# Mutating a minibinder against MobC

The target is the plasmid mobilization relaxosome protein MobC from Oscillospiraceae.

Target sequence: MAKRNIEKHIRFSEKEDDILRRKAEKLNISVCEYIRRMAVNGNILKYDLLSLHDNLISFRMVGTELNAIAKEINTYRTISTKNINALNTQLDLLESYTETFRIPTPEIVGEDESP

Starting minibinder: MSKLSKRKISIKIIKEELERIKEIIENSDDEESFKYAALLLEVLALLIDVLFEPDEEKAEKYLERAKELIDEAIEYADEEDKKDAEELREKVFN

A model of the two together, with the target as the first chain:
């Protein structure tokens, strides 16, 4: 019933072609059928990078503080109440970030429909 | 060659090791224990960098540095800490 009379020309690198062949083989379909399914039925997802970036900053700040504590211990060759409190703060932050960390819900782009 | 085994680092592992370092700091009063703790804190900071570094070459450099620091930390470790440091090395690099 449906005729496939329209051709599109696209070029792939050897690496891209290898990936396409492996994915199609896993599904036991042709490369052309794989491309058709992914392009027609698939969606392009857009992640909220600002939210992901904020999570990255939060975890990296823990790393920065751990380095600062390490430097103080190396400099003074002793442990202070300040160092212990700083470690407890970083442990609390790691727990909190782990509980609140979420992969952002992606926005679907490329849809023809608008609500 | 299993590239996936190089990525067994998790926030859970980092939290567990940070708890151990805190215990060492709270229960020890000798310079070798403090040196061990400081080296492992630097390792954990590097492992956080590995988790969140999209550039594979940069992540590998952080991992190489972490390996060096773990090996150095083992030299300051008592028997229990040495076992812990070797377990961390196994989880991260093997």
């Amino acid at each position: 019933m449906a005729k496939r009379n329209i051709e599109k020309h696209i070029r792939f690198s050897e690496k891209e072609d290898d990936i396409l062949r492996r994915k199609a083989e896993k599904l036991n379909i042709s490369v052309c059928e794989y491309i058709r399914r992914m392009a027609v039925n698939g969606n392009i997802l857009k992640y909220d990078l600002l939210s992901l970036h904020d999570n990255l900053i939060s975890f990296r700040m823990v790393g920065t503080e751990l380095n600062a504590i390490a430097k103080e211990i190396n400099t003074y060759r002793t442990i202070s109440t300040k160092n212990i409190n700083a470690l407890n703060t970083q442990l609390d932050l790691l727990e909190s970030y782990t509980e609140t960390f979420r992969i952002p819900t992606p926005e679907i782009v490329g849809e023809d429909e608008s609500p | 060659m299993s590239k996936l085994s190089k990525r067994k680092i998790s926030i859970k592992i980092i939290k567990e090791e940070l708890e151990r370092i805190k215990e060492i700091i709270e229960n020890s009063d000798d310079e070798e224990s403090f040196k061990y703790a400081a080296l492992l804190l630097e390792v954990l900071a590097l492992l956080i960098d590995v988790l969140f570094e999209p550039d594979e070459e940069k992540a590998e450099k952080y991992l190489e540095r972490a390996k060096e620091l773990i090996d150095e930390a083992i030299e300051y470790a008592d028997e229990e800490d040495k076992k812990d440091a070797e377990e961390l090395r196994e989880k991260v690099f093997n």

All structures and binding effects here are model predictions, and experiments might show something different.

## E17L and A45M

Against the starting design, our first incumbent, E17L with A45M likely loses heavily on binding. The mutant has no reliable pose. Binder E17 makes no steady target contact, whereas A45 lies against the target's G63. A glycine lets a partner helix approach closely, so the longer methionine may not fit.

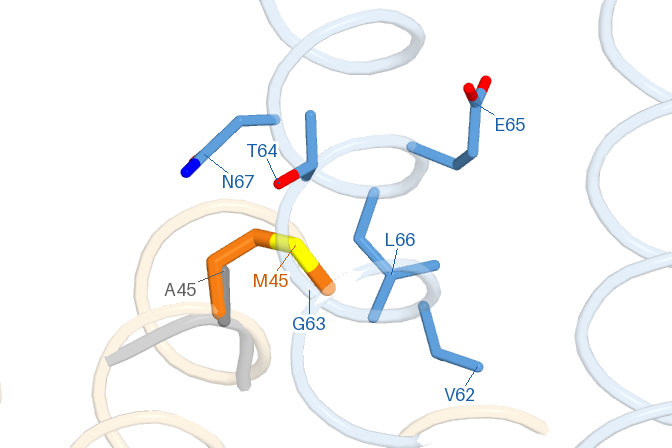
A45M, laid onto the earlier pose, near target G63 and N67, with the old side chain gray, the new one orange and target residues blue. Only one of the repeated predictions is pictured each time, with dashes for its possible hydrogen bonds; some don't hold up in repeat predictions, and the text doesn't count them.

## L18A and L41F

The predicted effect of L18A with L41F on binding is negative. Binder L18 rests on the target's L66 and L91, while alanine only grazes L87. At binder position 41, phenylalanine keeps the target's I69 and A70, leaves L87 and reaches L66, I73 and I79. The pose shifts, and binder K22 loses its hydrogen bond to target N88. The added bulk apparently cannot replace the original fit of the leucines.

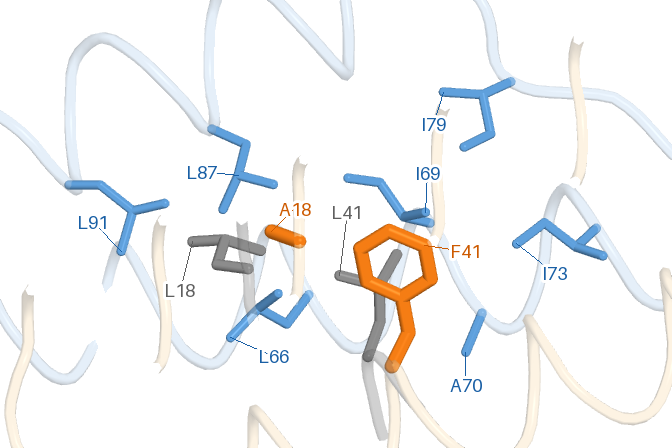
L18A and L41F among target L66, I69, A70, I73, I79, L87 and L91.

## I11E and K15E

For binding to the target, I11E with K15E is expected to be very harmful. No dependable pose emerges. In the incumbent, binder I11 touches the target's F59, and K15 lies along L94 while forming a salt bridge with E95. The glutamates would put charge against an aromatic ring and turn an attraction into a repulsion.

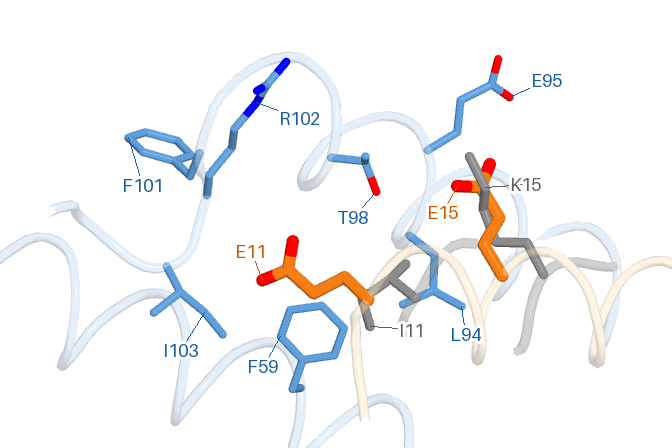
I11E and K15E near target F59, L94 and E95.

## K15E and K22E

Mutant K15E with K22E is predicted to be strongly unfavorable for binding. Again the model cannot place the binder with confidence. The salt bridge to target E95 is no longer possible, and glutamate is probably a poor substitute for binder K22, which hydrogen-bonds to the target's N88 and rests on nonpolar L91.

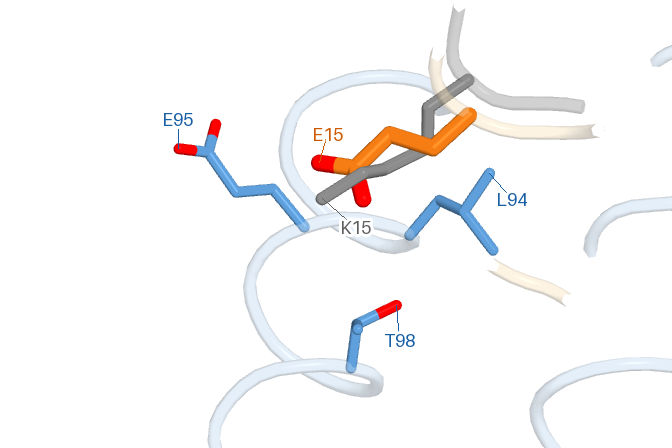
K15E beside target L94, E95 and T98.

## K22I and F34M

Against the incumbent, K22I with F34M likely wins on binding. Binder I22 gives up the hydrogen bond to the target's N88 but stays against N88 and L91 and adds L87. Binder M34 keeps phenylalanine's contacts with target T78 and I79 and extends to I73 and R77. Isoleucine plausibly suits the leucine-rich patch, and flexible methionine may follow the loop better than a rigid ring. Either could drive the gain, and both carry forward in the new incumbent.

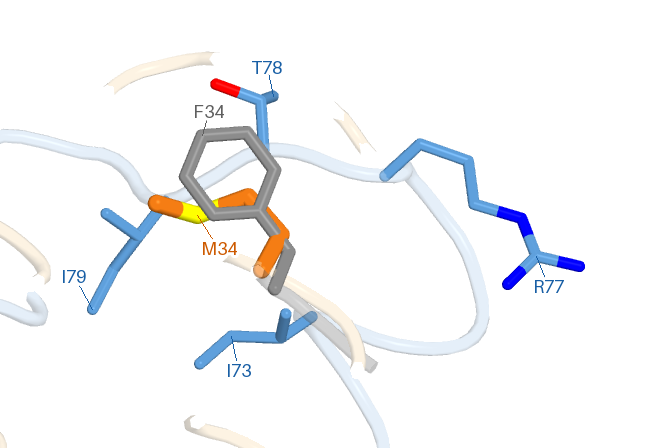
F34M against target I73, R77, T78 and I79.

## A38Y and E42N

The modelled effect of A38Y with E42N on binding is negative. Binder A38 sits against the target's A70 and I73, and tyrosine trades I73 for the polar N74. Binder position 42 only skims target N67 and A70 with either side chain. A salt bridge appears between binder D49 and target R60, but it seems not to make up for the altered packing.

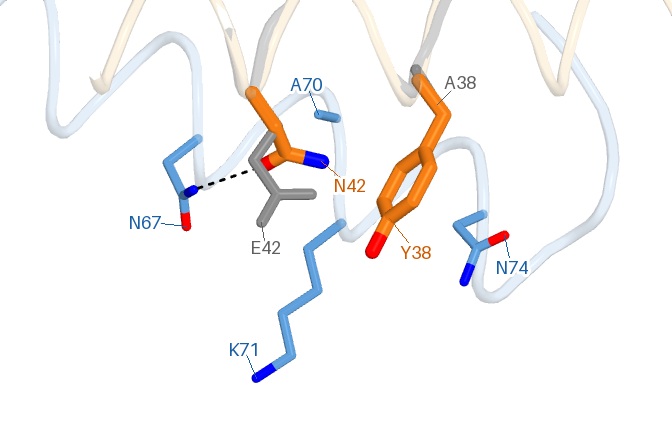
A38Y and E42N near target N67, A70 and N74, with the old binder laid onto the new pose.

## L41P and F52Q

For binding, L41P with F52Q is predicted to be severely harmful. The complex has no trustworthy pose. Binder L41 covers the target's A70 and L87, and F52 covers L56 and F59. Proline tends to break a helix and glutamine makes a poor partner for a nonpolar patch, so both mutations are suspect.

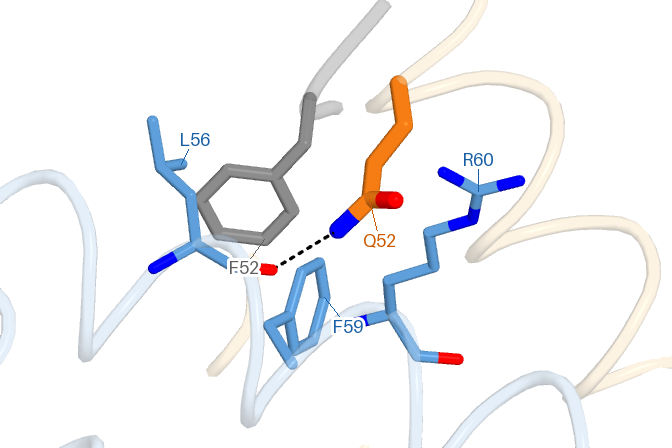
F52Q near target L56, F59 and R60.

## K35I and F52L

Mutant K35I with F52L is computed to be favorable for binding. Binder K35 holds a positive charge near the target's R77, whereas isoleucine lies against that arginine without repelling it. Binder L52 stays on target F59 and rests on R60, giving up the L56 contact and a backbone hydrogen bond to R60. Nearby, binder L51 now reaches target F59. Charge relief and closer packing may both contribute, and this mutant becomes the incumbent.

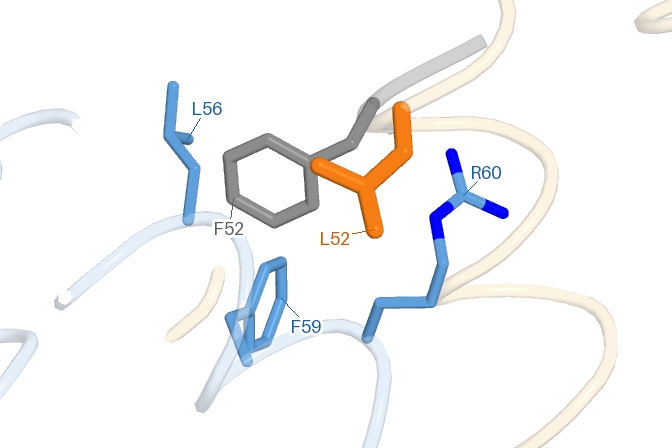
F52L beside target L56, F59 and R60.

## M34F and A38L

Against the incumbent, M34F with A38L likely loses by a wide margin on binding. No reliable pose remains. Binder M34 and A38 both touch the target's I73, so enlarging them together may crowd that spot. Phenylalanine at 34 permits a pose in the starting design, which puts more suspicion on the leucine.

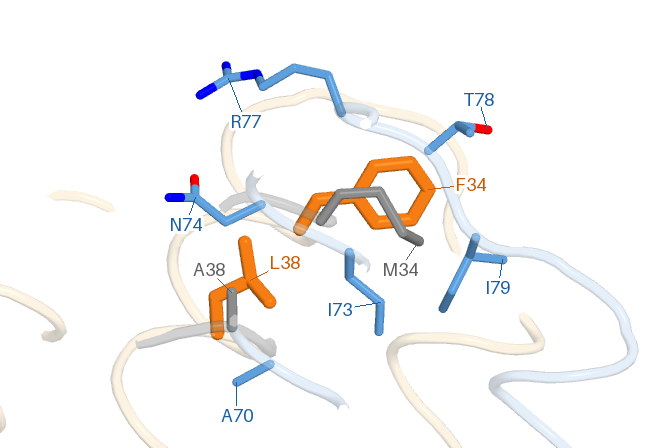
M34F and A38L near target A70, I73, R77 and T78.

## E31Q and M34F

The predicted effect of E31Q with M34F on binding is strongly negative. Binder Q31 still touches the target's R77 but, lacking a charge, cannot keep the salt bridge. Binder F34 sits on target T78 and I79, abandoning methionine's contacts with I73 and R77. Both mutations appear to loosen the hold around the same arginine.

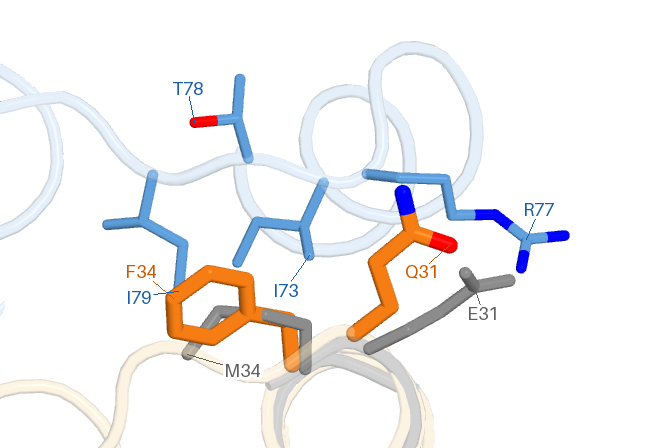
E31Q and M34F at target I73, R77, T78 and I79.

## I25L and L51F

For binding, I25L with L51F is expected to be inconsequential. Binder L25 keeps the target's I79 and exchanges I84 for I73. Binder F51 keeps target F59 and adds F101, while binder A45 and I48 slip off target N67 and G63, respectively. The gains and losses may cancel, and the incumbent stays.

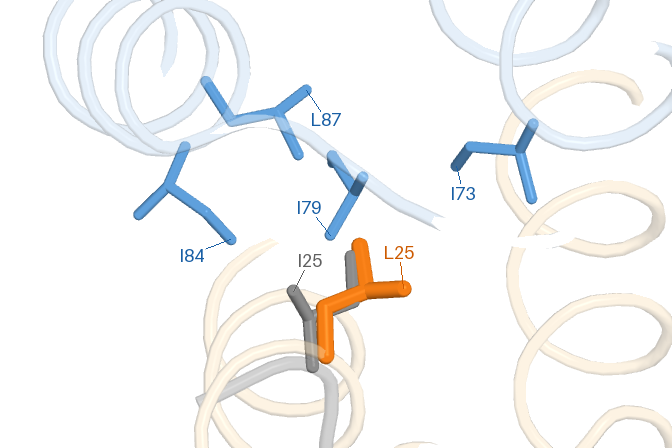
I25L among target I73, I79, I84 and L87.

## M34L and L41W

Mutant M34L with L41W is modelled as highly unfavorable for binding. The binder docks differently. Its position 34 leaves the target's I73, R77 and T78 for L49. Binder W41 leaves target A70 and L87 for F59, L94, Y97 and F101, hydrogen-bonding to T98 and the L94 backbone. Tryptophan may be too large for the original site, and its new contacts do not rescue the design.

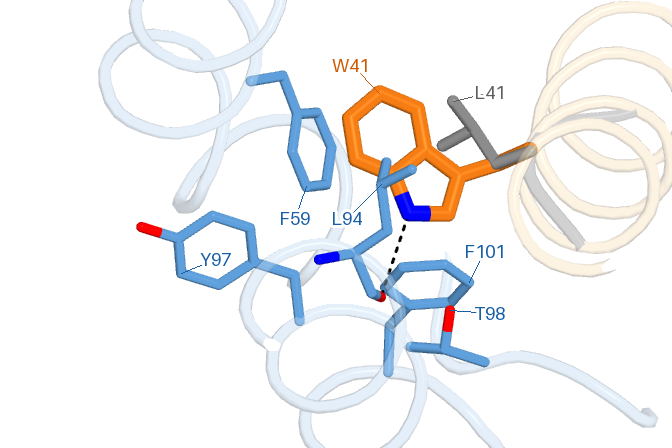
L41W among target F59, L94, Y97, T98 and F101, with the old binder laid onto the new pose.

## I48V and L52F

Against the incumbent, I48V with L52F likely loses on binding. The shorter binder V48 holds the target's F59 and G63 but misses V62. Binder F52 regains target L56 while keeping F59 and R60. The lost reach at 48 may be to blame, though the result also fits a preference for leucine at 52.

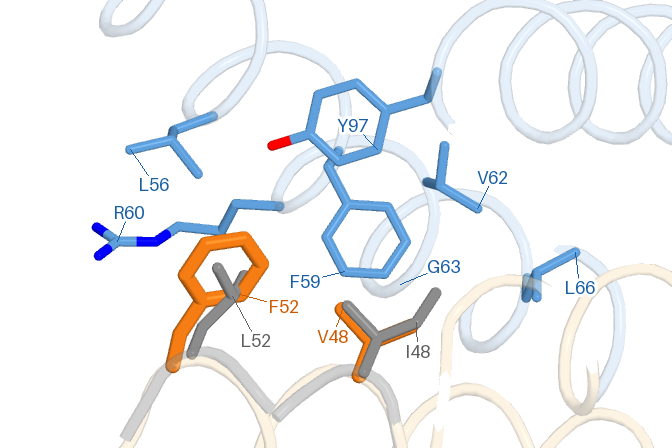
I48V and L52F near target L56, F59, R60, V62 and G63.

## A38L and L52W

The computed effect of A38L with L52W on binding is sharply negative. As in the earlier A38L mutant, the pose is unresolved. Leucine may fit badly against the target's A70 and I73, although the larger tyrosine allows a pose there, so size alone is no explanation. Tryptophan could also crowd the target's F59 and R60.

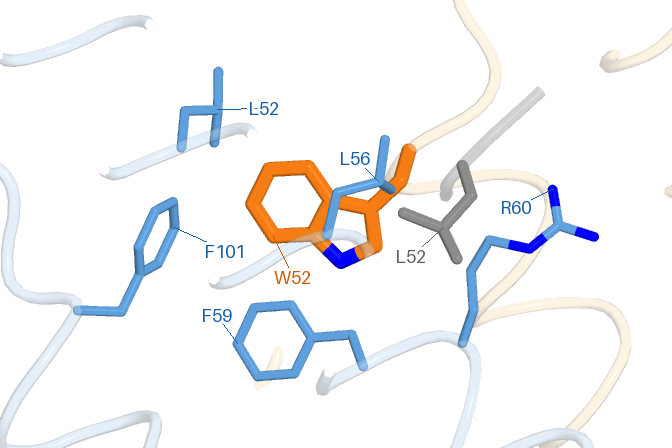
L52W near target L56, F59 and R60.

## I22L and L51M

For binding, I22L with L51M is predicted to make little difference. Binder L22 meets the target's L87, N88 and L91 just as isoleucine does, and M51 takes over leucine's contact with target F59. These sites seem to tolerate similar nonpolar side chains. The incumbent is kept.

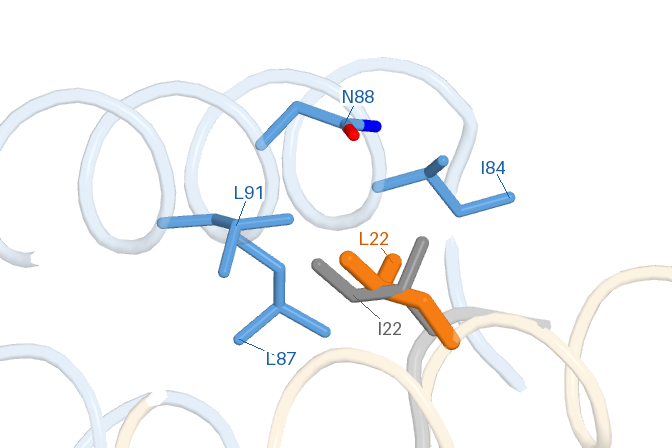
I22L against target L87, N88 and L91.

## I11E and K15R

Mutant I11E with K15R is expected to be very unfavorable for binding. In the incumbent, binder I11 nestles among the target's F59, Y97, T98 and F101, and glutamate retains only F101. Binder R15 merely brushes target T98 in a shifted pose, losing L94 and the salt bridge to E95. Preserving the positive charge at 15 is not enough here, perhaps because E11 dislodges this end of the helix.

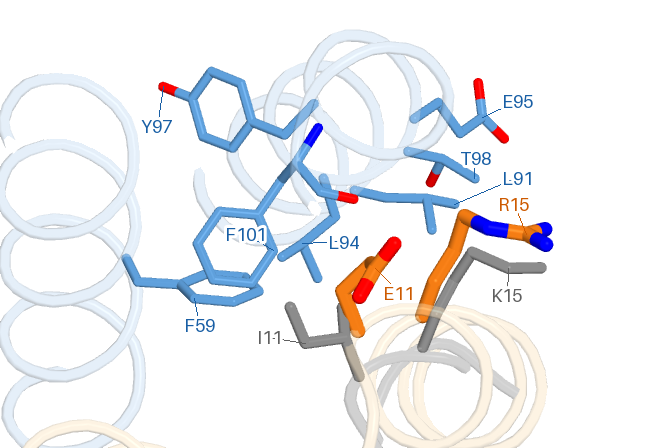
I11E and K15R near target F59, L94, E95, Y97, T98 and F101.

## E19D and I48L

Against the incumbent, E19D with I48L likely loses on binding. Binder position 19 still touches the target's L91. Binder L48 keeps target V62 but loses F59 and G63, and binder L51 also comes off F59. Together with the I48V mutant, this suggests that both the length and the branching of isoleucine matter.

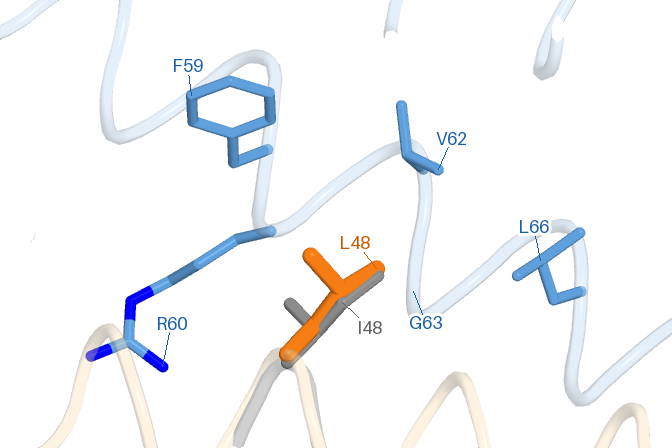
I48L near target F59, V62 and G63.

## I22L and A38G

The predicted effect of I22L with A38G on binding is roughly neutral. Binder L22 again preserves the contacts with target L87, N88 and L91. Binder G38 only grazes the target's A70, I73 and N74, where alanine sits snugly on A70 and I73. Shrinking this side chain appears easier to tolerate than enlarging it, but the incumbent stands.

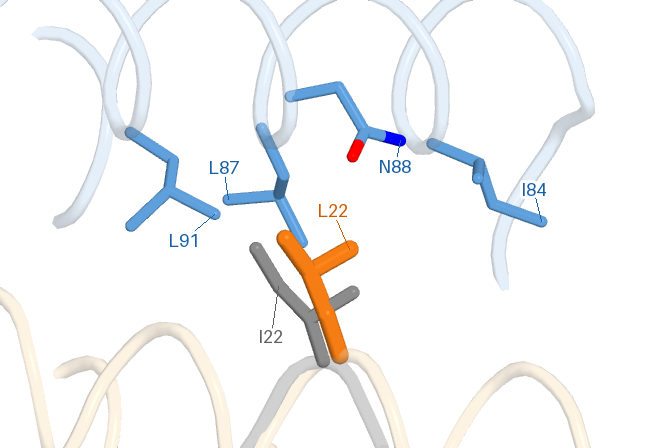
I22L beside target L87, N88 and L91.

## K15E and L52Y

For binding, K15E with L52Y is modelled as very harmful. The pose shifts and neither new side chain keeps a steady contact. Binder position 15 loses the target's L94 and E95, and position 52 loses F59 and R60. Every K15E mutant fares badly, consistent with repulsion from target E95, though each carries a second mutation.

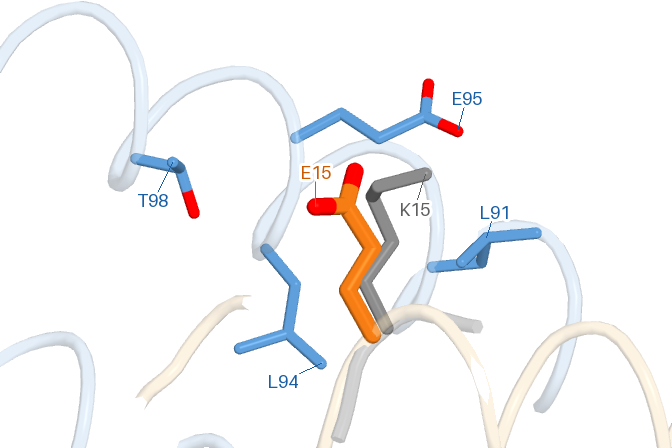
K15E near target L91, L94, E95 and T98.

## The final design

The best design carries K22I, F34M, K35I and F52L. It has a confidently modelled interface and is predicted to bind far better than the start.

Final sequence: MSKLSKRKISIKIIKEELERIIEIIENSDDEESMIYAALLLEVLALLIDVLLEPDEEKAEKYLERAKELIDEAIEYADEEDKKDAEELREKVFN

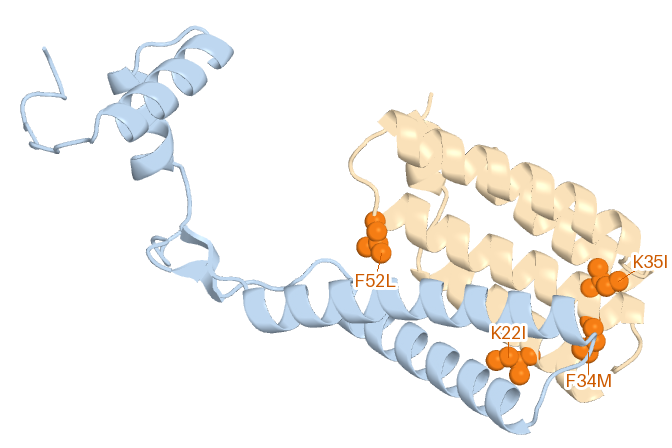
The final complex, with the target pale blue, the binder pale orange and the side chains that differ from the start as orange spheres.

## What MobC wants from a binder

The predictions favor a largely nonpolar face built from the binder's second and third helices. Binder I11, I48, L51 and L52 surround the target's F59, while L18, isoleucine or leucine at 22, and L41 cover the patch around target L66, L87 and L91. Binder M34 and I35 meet the loop at target R77. Small residues are preferred at binder 38 and 45, facing target A70 and G63.

The favored charges are complementary: binder K15 for target E95 and binder E31 for target R77, with no positive charge at binder 35. Since all mutations come in pairs, individual preferences remain inferences. The predictions argue against glutamate at binder 11, 15 or 22, bulk at 38 or 45, proline or aromatics at 41, valine or leucine at 48, and polar or oversized side chains at 52.